# Reading a minibinder's interface with a class II aldolase

The surface this binder covers, on a class II aldolase from Alphaproteobacteria, is mostly helical. It mixes aromatic and aliphatic side chains with small polar groups and several acidic ones.

Target sequence: MSDENDLRQAIVDACNVLNSSGINQGTAGNISLRHGNQMLISPSATPYDQMTAEMIAATDLDSDPTATPIGHWQGPRKPSTEWRFHWQLLQQRPEISAVVHAHPPFCTSLAILRKDIPACHYMVAAFGGNDVKCAGYATFGSQHLADLALTAMAGRHACLLANHGMITVGTSLDQAMWRAVELEALARQYHQALQIGEPVILSTAEIDETLALFAGYGRNDD

Starting binder, 65 residues: FKLTDVERKFYKNMFRRNYKKYGDEFLKFMGLTAEEFEEIMNSPDFDDYFPGLYQTLKFFMLSKQ

This is the structural model for those sequences.
Amino acid sequence: MSDENDLRQAIVDACNVLNSSGINQGTAGNISLRHGNQMLISPSATPYDQMTAEMIAATDLDSDPTATPIGHWQGPRKPSTEWRFHWQLLQQRPEISAVVHAHPPFCTSLAILRKDIPACHYMVAAFGGNDVKCAGYATFGSQHLADLALTAMAGRHACLLANHGMITVGTSLDQAMWRAVELEALARQYHQALQIGEPVILSTAEIDETLALFAGYGRNDD
Amino acid sequence: FKLTDVERKFYKNMFRRNYKKYGDEFLKFMGLTAEEFEEIMNSPDFDDYFPGLYQTLKFFMLSKQ
């Protein structure tokens, strides 16, 4: 109970940080965390400065997404209308414990153009490979959008959502939030470079070298 | 550089969560003793430390992916 309440409060705090930092506006974004066999998720239509840990919704991860009343939740408020891609990511990728969604300006600008983010900077490797893909367009909150997002995020820790926004994931809320900040920074750099010239793209080999360096970074070589 | 009150609370807690989870490994990576860490977390000048701390935390988290 106290561990769950700490996670609920962390969602509230992280939502407020998204707004404070300009990564999110209003109530557009949403955040979920794994807690045991449940998803904790920010509620729909709730001003973040009035959101409390009690208002965070909880729902089971073991339901069939096509056949069950996944709208079944615990808490005083309905989960985010976008709960389906949160739920499906947590359910299908057991290593993920956090999902962050927002509409930050630079990610969203690239998503409006339906552009992937290529290896325009070595930090693209923070998202698991040599690119961040833009999932195709589907209506917000739909199962179709969730399916597209999972496909775009295969082997990655982020995606863009066409004409919509972005998703980041992590093994913790801190990692997913850190990736949200870094994804918007990467998107801004790519956007700005496109305005003044042709981006030079790093090779797969160069990105693989960066990934290997990250895996060894800070380890004791004992 | 200046954080909002909400951001400062969140990032201090992020550093504390990483210390709780990883213990001395985290502090060694950050280049801090436990005493120095607590002094910084409680400092009225936390915002001056934050950009450097965040960059180091970023690479710590990359090493854990």
């Amino acid at each position: 109970m106290s561990d769950e309440n700490d996670l609920r409060q962390a969602i509230v705090d992280a939502c407020n940080v998204l707004n404070s930092s300009g990564i999110n506006q209003g109530t557009a974004g949403n955040i979920s965390l794994r807690h045991g066999n449940q998803m904790l998720i920010s509620p729909s239509a709730t001003p973040y400065d009035q959101m409390t840990a009690e208002m965070i919704a909880a729902t089971d991860l073991d339901s069939d997404p096509t056949a069950t009343p996944i709208g079944h939740w615990q808490g005083p408020r309905k989960p985010s209308t976008e709960w389906r891609f949160h739920w499906q990511l947590l359910q299908q990728r057991p290593e993920i414990s956090a999902v962050v969604h927002a509409h930050p300006p630079f990610c969203t600008s690239l998503a409006i153009l339906r552009k992937d983010i290529p290896a325009c900077h070595y930090m693209v490797a923070a998202f698991g490979g040599n690119d961040v893909k833009c999932a195709g367009y589907a209506t917000f909150g739909s199962q179709h959008l969730a399916d597209l997002a999972l496909t775009a995020m295969a082997g990655r820790h982020a995606c863009l959502l066409a004409n919509h926004g972005m998703i980041t994931v992590g093994t913790s809320l801190d990692q997913a939030m850190w990736r949200a900040v870094e994804l918007e920074a990467l998107a801004r750099q790519y956007h700005q470079a496109l305005q003044i010239g042709e981006p030079v793209i790093l090779s797969t080999a160069e990105i693989d070298e960066t990934l290997a360096l990250f895996a060894g970074y800070g380890r004791n070589d004992d | 550089f200046k954080l909002t009150d909400v951001e400062r609370k969140f990032y201090k807690n992020m550093f504390r969560r990483n210390y709780k989870k990883y213990g001395d490994e985290f502090l060694k990576f950050m280049g801090l003793t436990a005493e120095e860490f607590e002094e910084i977390m409680n400092s009225p000048d936390f915002d001056d430390y934050f950009p450097g701390l965040y960059q180091t935390l970023k690479f710590f988290m990359l090493s854990k992916q």

All structures and binding outcomes here are predictions from a modelled interface, with nothing measured.

At the start, the binder's helix 1 lies against the target around Val17, Ser20, Asp174 and Met177. Helix 4 covers target residues including Met123, Trp178, Glu182 and Phe214, while helix 2 reaches Tyr217. Each candidate is made from and compared with the current lead, initially the starting binder.

## M14H and K28E

Does the candidate with M14H and K28E match, exceed or fall short of the starting binder? Its predicted binding exceeds it, and both changes carry forward.

In helix 1, His14 rests against the target's Asp174, as methionine did. A polar ring plausibly suits that acidic neighbour better. Position 28 in helix 2 has no stable target contact as lysine or glutamate, but neither change can be credited alone. Elsewhere, binder Thr4 gains contact with target Ser20, and binder Lys58 loses its salt bridge to Glu182.

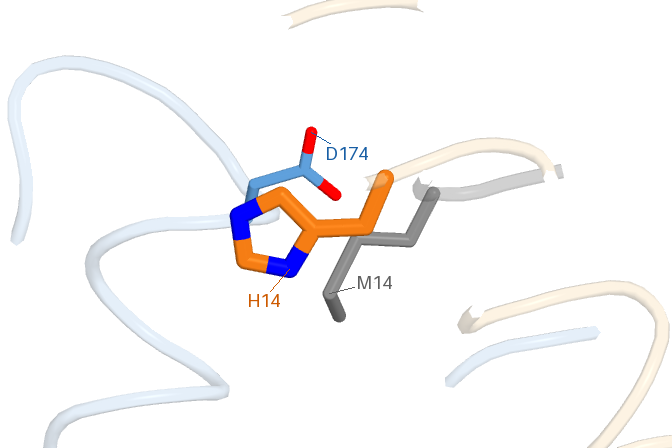
M14H beside target Asp174, with the old side chain in gray, the new one in orange and the target in blue. Each close-up shows one of several predicted models, with close polar atoms joined by dashes; a bond that most other predictions lack is treated as absent in the text.

## K9R and K58E

What is the effect of K9R and K58E on binding? Strongly negative, the model predicts.

Arg9 in helix 1 keeps lysine's salt bridge to target Asp13. In helix 4, Lys58 lies against the target's Met123, Trp178 and Glu182. Glu58 hydrogen-bonds to Trp178, but leaves Met123 and puts a negative charge near Glu182. That repulsion is the likeliest cause, although K58E is not tested alone.

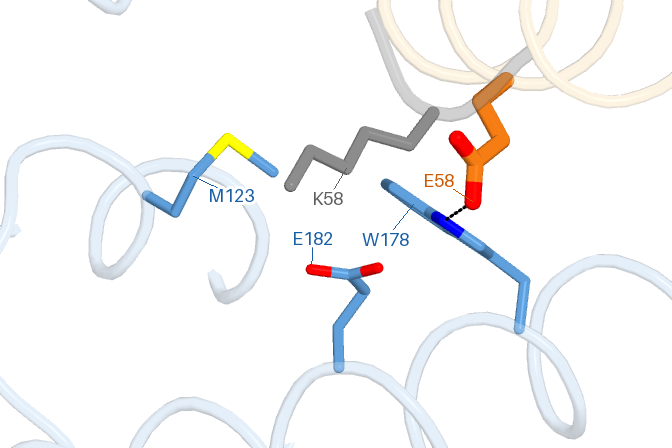
K58E with target Met123, Trp178 and Glu182.

## G31E and Y54V

Would G31E and Y54V make the binder better? Probably not; predicted binding looks far worse.

Loop position 31 has no lasting contact with the target before or after. Tyr54 in helix 4 touches the target's Trp178 and hydrogen-bonds to Glu182, and valine does neither. It is probably too short to reach, though the new loop charge may also contribute.

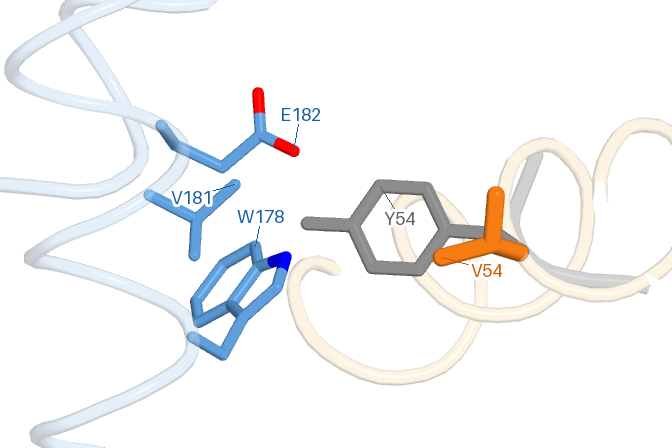
Y54V with target Trp178, Val181 and Glu182.

## H14N and F59V

What is the verdict on H14N with F59V? Unfavourable, with much weaker predicted binding.

Asn14 stays against target Asp174 and adds a hydrogen bond. In helix 4, Phe59 meets an aromatic cluster on the target, formed by Tyr122, Phe214 and Tyr217, of which valine reaches only Tyr217. Losing the ring's broad contact is a reasonable explanation, but the effects of the two changes cannot be separated.

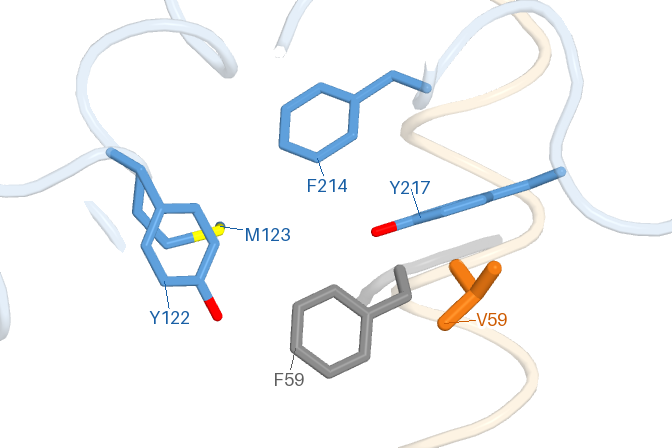
F59V with target Tyr122, Met123, Phe214 and Tyr217.

## F10N

Is the F10N candidate better than, worse than or the same as the current lead? Far worse, by prediction.

Phe10 in helix 1 sits on the target's Val17 and Met177, both nonpolar. With asparagine, the binder cannot be placed reliably, so its new contacts are unknown. A small polar amide is presumably a poor substitute for a ring covering this greasy patch.

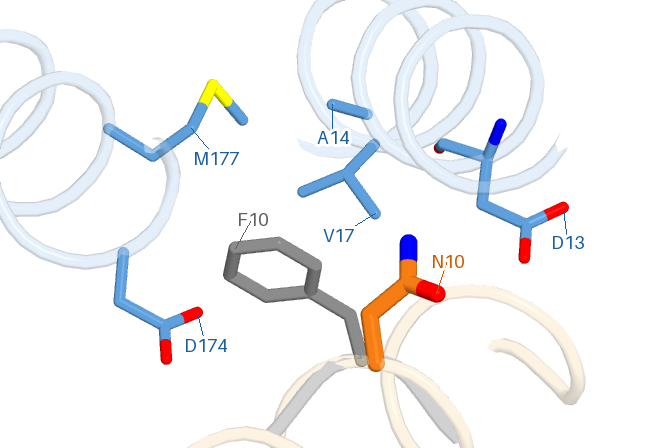
F10N, laid onto the earlier design's pose, with target Asp13, Ala14, Val17, Asp174 and Met177.

## H14Y

Does H14Y match, exceed or fall short of the current lead's binding? It is predicted to fall far short.

Tyr14 keeps histidine's contact with target Asp174, hydrogen-bonds to that residue's backbone and reaches Trp178. Binder Lys58 also regains its salt bridge to Glu182. These gains do not explain the result, a reminder that added contacts need not make a better design.

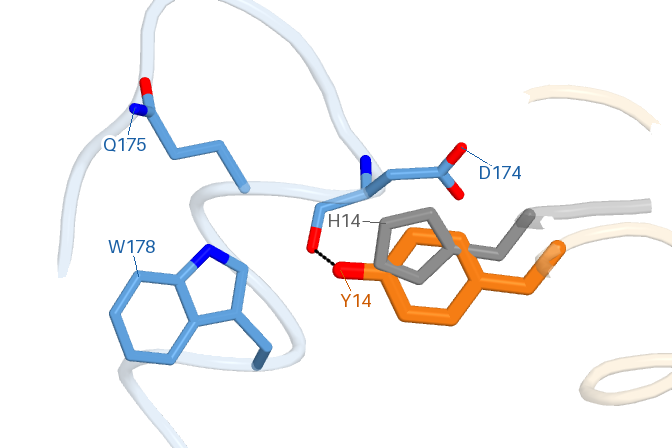
H14Y with target Asp174, Gln175 and Trp178.

## H14D

What effect does H14D have on binding? A strongly negative one, as computed.

Asp14 still touches the target's Asp174, but now like charges meet, and repulsion probably accounts for the loss. Contacts also shift near the start of the binder, where Thr4, Val6 and Glu7 lose interactions with target Ser20, Val17 and Ser21, respectively.

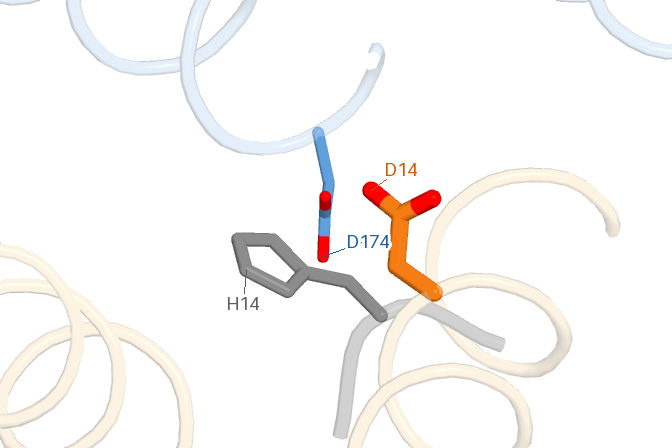
H14D beside target Asp174.

## F10D and Q65N

Would F10D and Q65N improve the binder? Probably not; it looks far worse in the model.

In the current lead, the terminal Gln65 touches target Ala126 and hydrogen-bonds to Arg179 and the backbone of Ala125. The candidate has no dependable bound arrangement to compare. The shorter asparagine might miss those partners, but replacing Phe10 with a charge beside target Val17 and Met177 could be enough, given the F10N result.

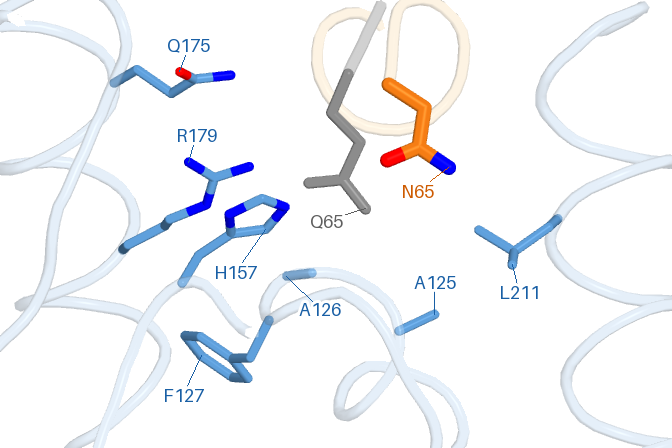
Q65N, laid onto the earlier design's pose, with target residues including Ala125, Ala126 and Arg179.

## G31D

What is the verdict on G31D? Neutral: predicted binding is about unchanged, and the current lead keeps Gly31.

Neither glycine nor aspartate holds a contact with the target from this loop. Binder Lys58 slips away from target Met123 at no evident cost. The loop's tolerance of an acid suggests that Y54V was the more damaging partner of G31E.

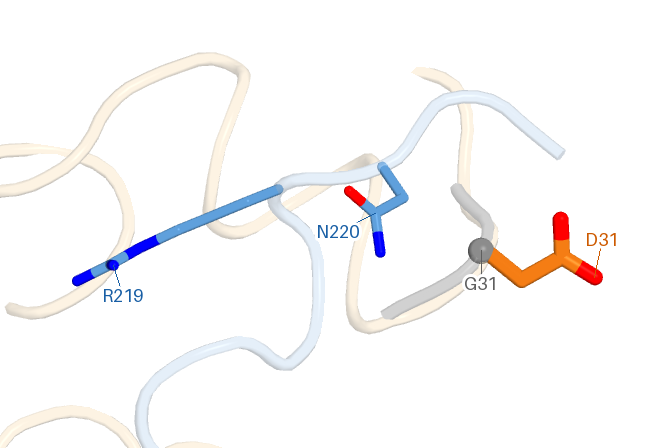
G31D with target Arg219 and Asn220.

## M61I

Is M61I better, worse or the same for binding? Much worse, according to the prediction.

Met61 in helix 4 lies against the target's Gln175 and Trp178, whereas isoleucine keeps only Trp178. Both side chains are hydrophobic, so shape probably matters: methionine is long and flexible, while isoleucine branches close to the backbone. A new hydrogen bond from binder Tyr54 to Trp178 does not rescue the candidate.

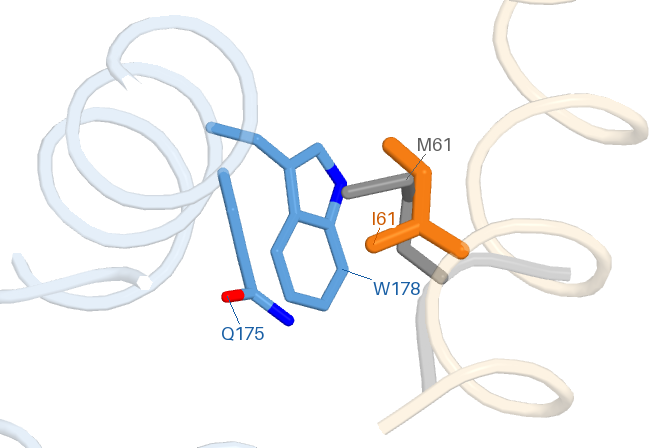
M61I with target Gln175 and Trp178.

## Y54W and L62I

Do Y54W and L62I together match, exceed or fall short of the current lead? Their modelled binding falls short by a wide margin.

Trp54 touches the target's Trp178 and Val181 but gives up tyrosine's hydrogen bond to Glu182. Further along helix 4, Ile62 keeps leucine's contacts with target Ala126, Trp178 and Phe214, exchanging Ala125 for Met123. The missing hydroxyl, the altered fit or both could be responsible.

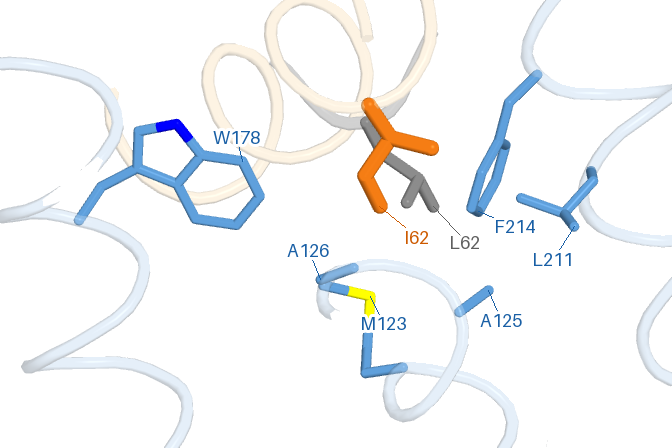
L62I with target Met123, Ala125, Ala126, Trp178, Leu211 and Phe214.

## M30T

What does M30T do to binding? Its predicted effect is neutral, and the change is not carried forward.

Position 30 in helix 2 makes no persistent target contact with either side chain. That probably explains why exchanging methionine for a short, branched residue is tolerated here, unlike at position 61.

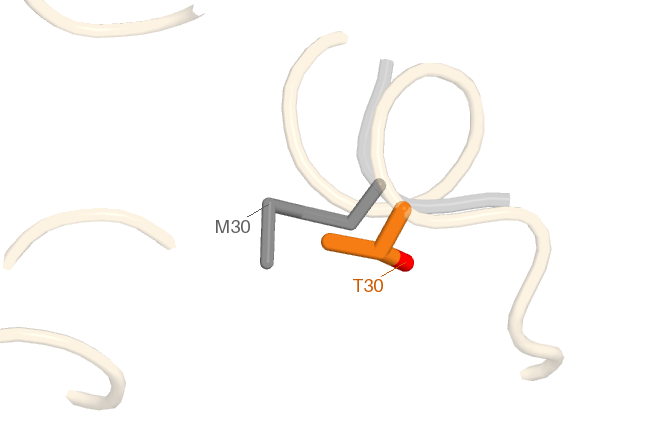
M30T, with no target residue close enough to be drawn.

## F29L and G31T

Would F29L and G31T make a better binder? Probably not; the prediction is far worse.

Phe29 in helix 2 leans on the target's Tyr217 and Gly218, while Gly31 has no regular partner. The candidate yields no trustworthy placement on the target. Leucine may fit less well than a flat ring, or threonine may restrict the loop, and this pairing cannot tell us which.

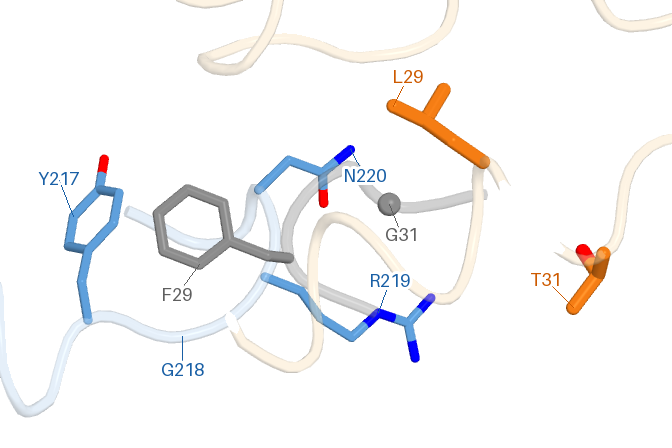
F29L and G31T, laid onto the earlier design's pose, with target Tyr217, Gly218, Arg219 and Asn220.

## T4S

What is the verdict on T4S? Favourable: predicted binding improves, and this candidate becomes the current lead.

In the loop before helix 1, Thr4 simply touches the target's Ser20, whereas Ser4 hydrogen-bonds to it. Removing the methyl group may let the hydroxyl turn toward its partner. The gain comes even though binder Glu7 loses its hydrogen bond to the backbone of target Ser21.

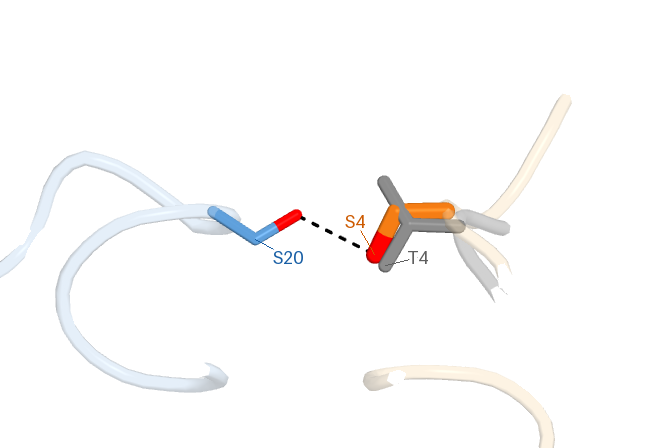
T4S beside target Ser20.

## K58R

Is the K58R candidate better than, worse than or the same as the current lead? Better in predicted binding, so Arg58 is kept.

Arginine preserves lysine's contacts with target Met123 and Glu182 and adds a salt bridge to Glu182. Its longer reach and broad charged tip probably meet the carboxylate more easily. Binder Phe59 also gains contact with Met123, while Phe29 loses touch with target Gly218.

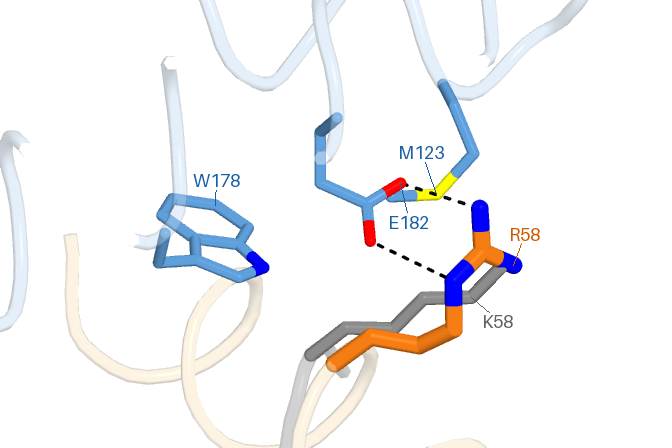
K58R with target Met123, Trp178 and Glu182.

## Y54F and R58M

Does the candidate with Y54F and R58M match, exceed or fall short of the current lead? Its computed binding falls far short.

Phe54 rests on the target's Trp178 and Val181, and Met58 on Met123, Trp178 and Glu182. However, both tyrosine's hydrogen bond and arginine's salt bridge to Glu182 disappear. Nonpolar contact apparently cannot make up for leaving that acid without these partners, though each change's share is unknown.

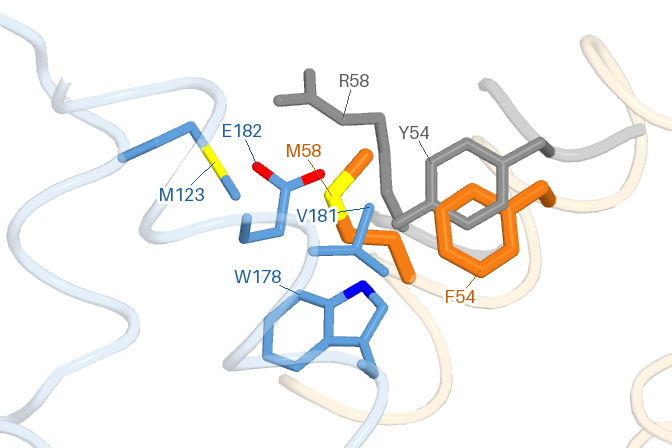
Y54F and R58M with target Met123, Trp178, Val181 and Glu182.

## What this target wants from a binder

The best design overall is the K58R candidate, which carries T4S, M14H, K28E and K58R. It is predicted to bind far better than the start.

Final sequence: FKLSDVERKFYKNHFRRNYKKYGDEFLEFMGLTAEEFEEIMNSPDFDDYFPGLYQTLRFFMLSKQ

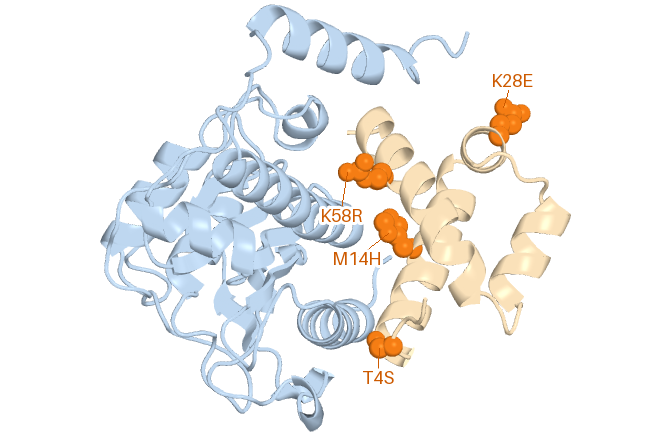
The final complex, with the target in pale blue, the binder in pale orange and side chains that differ from the start as orange spheres.

In and just before helix 1, the predictions favour serine at position 4 to hydrogen-bond with target Ser20, and phenylalanine at 10 to cover Val17 and Met177. Histidine is the preferred residue at 14, beside target Asp174, which also forms a salt bridge with binder Arg17.

On helix 4, they favour polar partners for target Glu182: tyrosine at 54 and arginine at 58. Flexible Met61 suits the target's Gln175 and Trp178. Binder Phe59 and Leu62 cover the nonpolar surface around Phe214, and Phe29 reaches from helix 2 to target Tyr217. These three seem worth keeping, although the evidence comes only from paired changes.

The predictions argue against acids facing target Asp174 or Glu182, small polar residues at binder position 10, tyrosine at 14 and short, branched replacements along the contact face of helix 4. Binder positions 30 and 31 tolerate threonine and aspartate, respectively, with no expected gain in binding.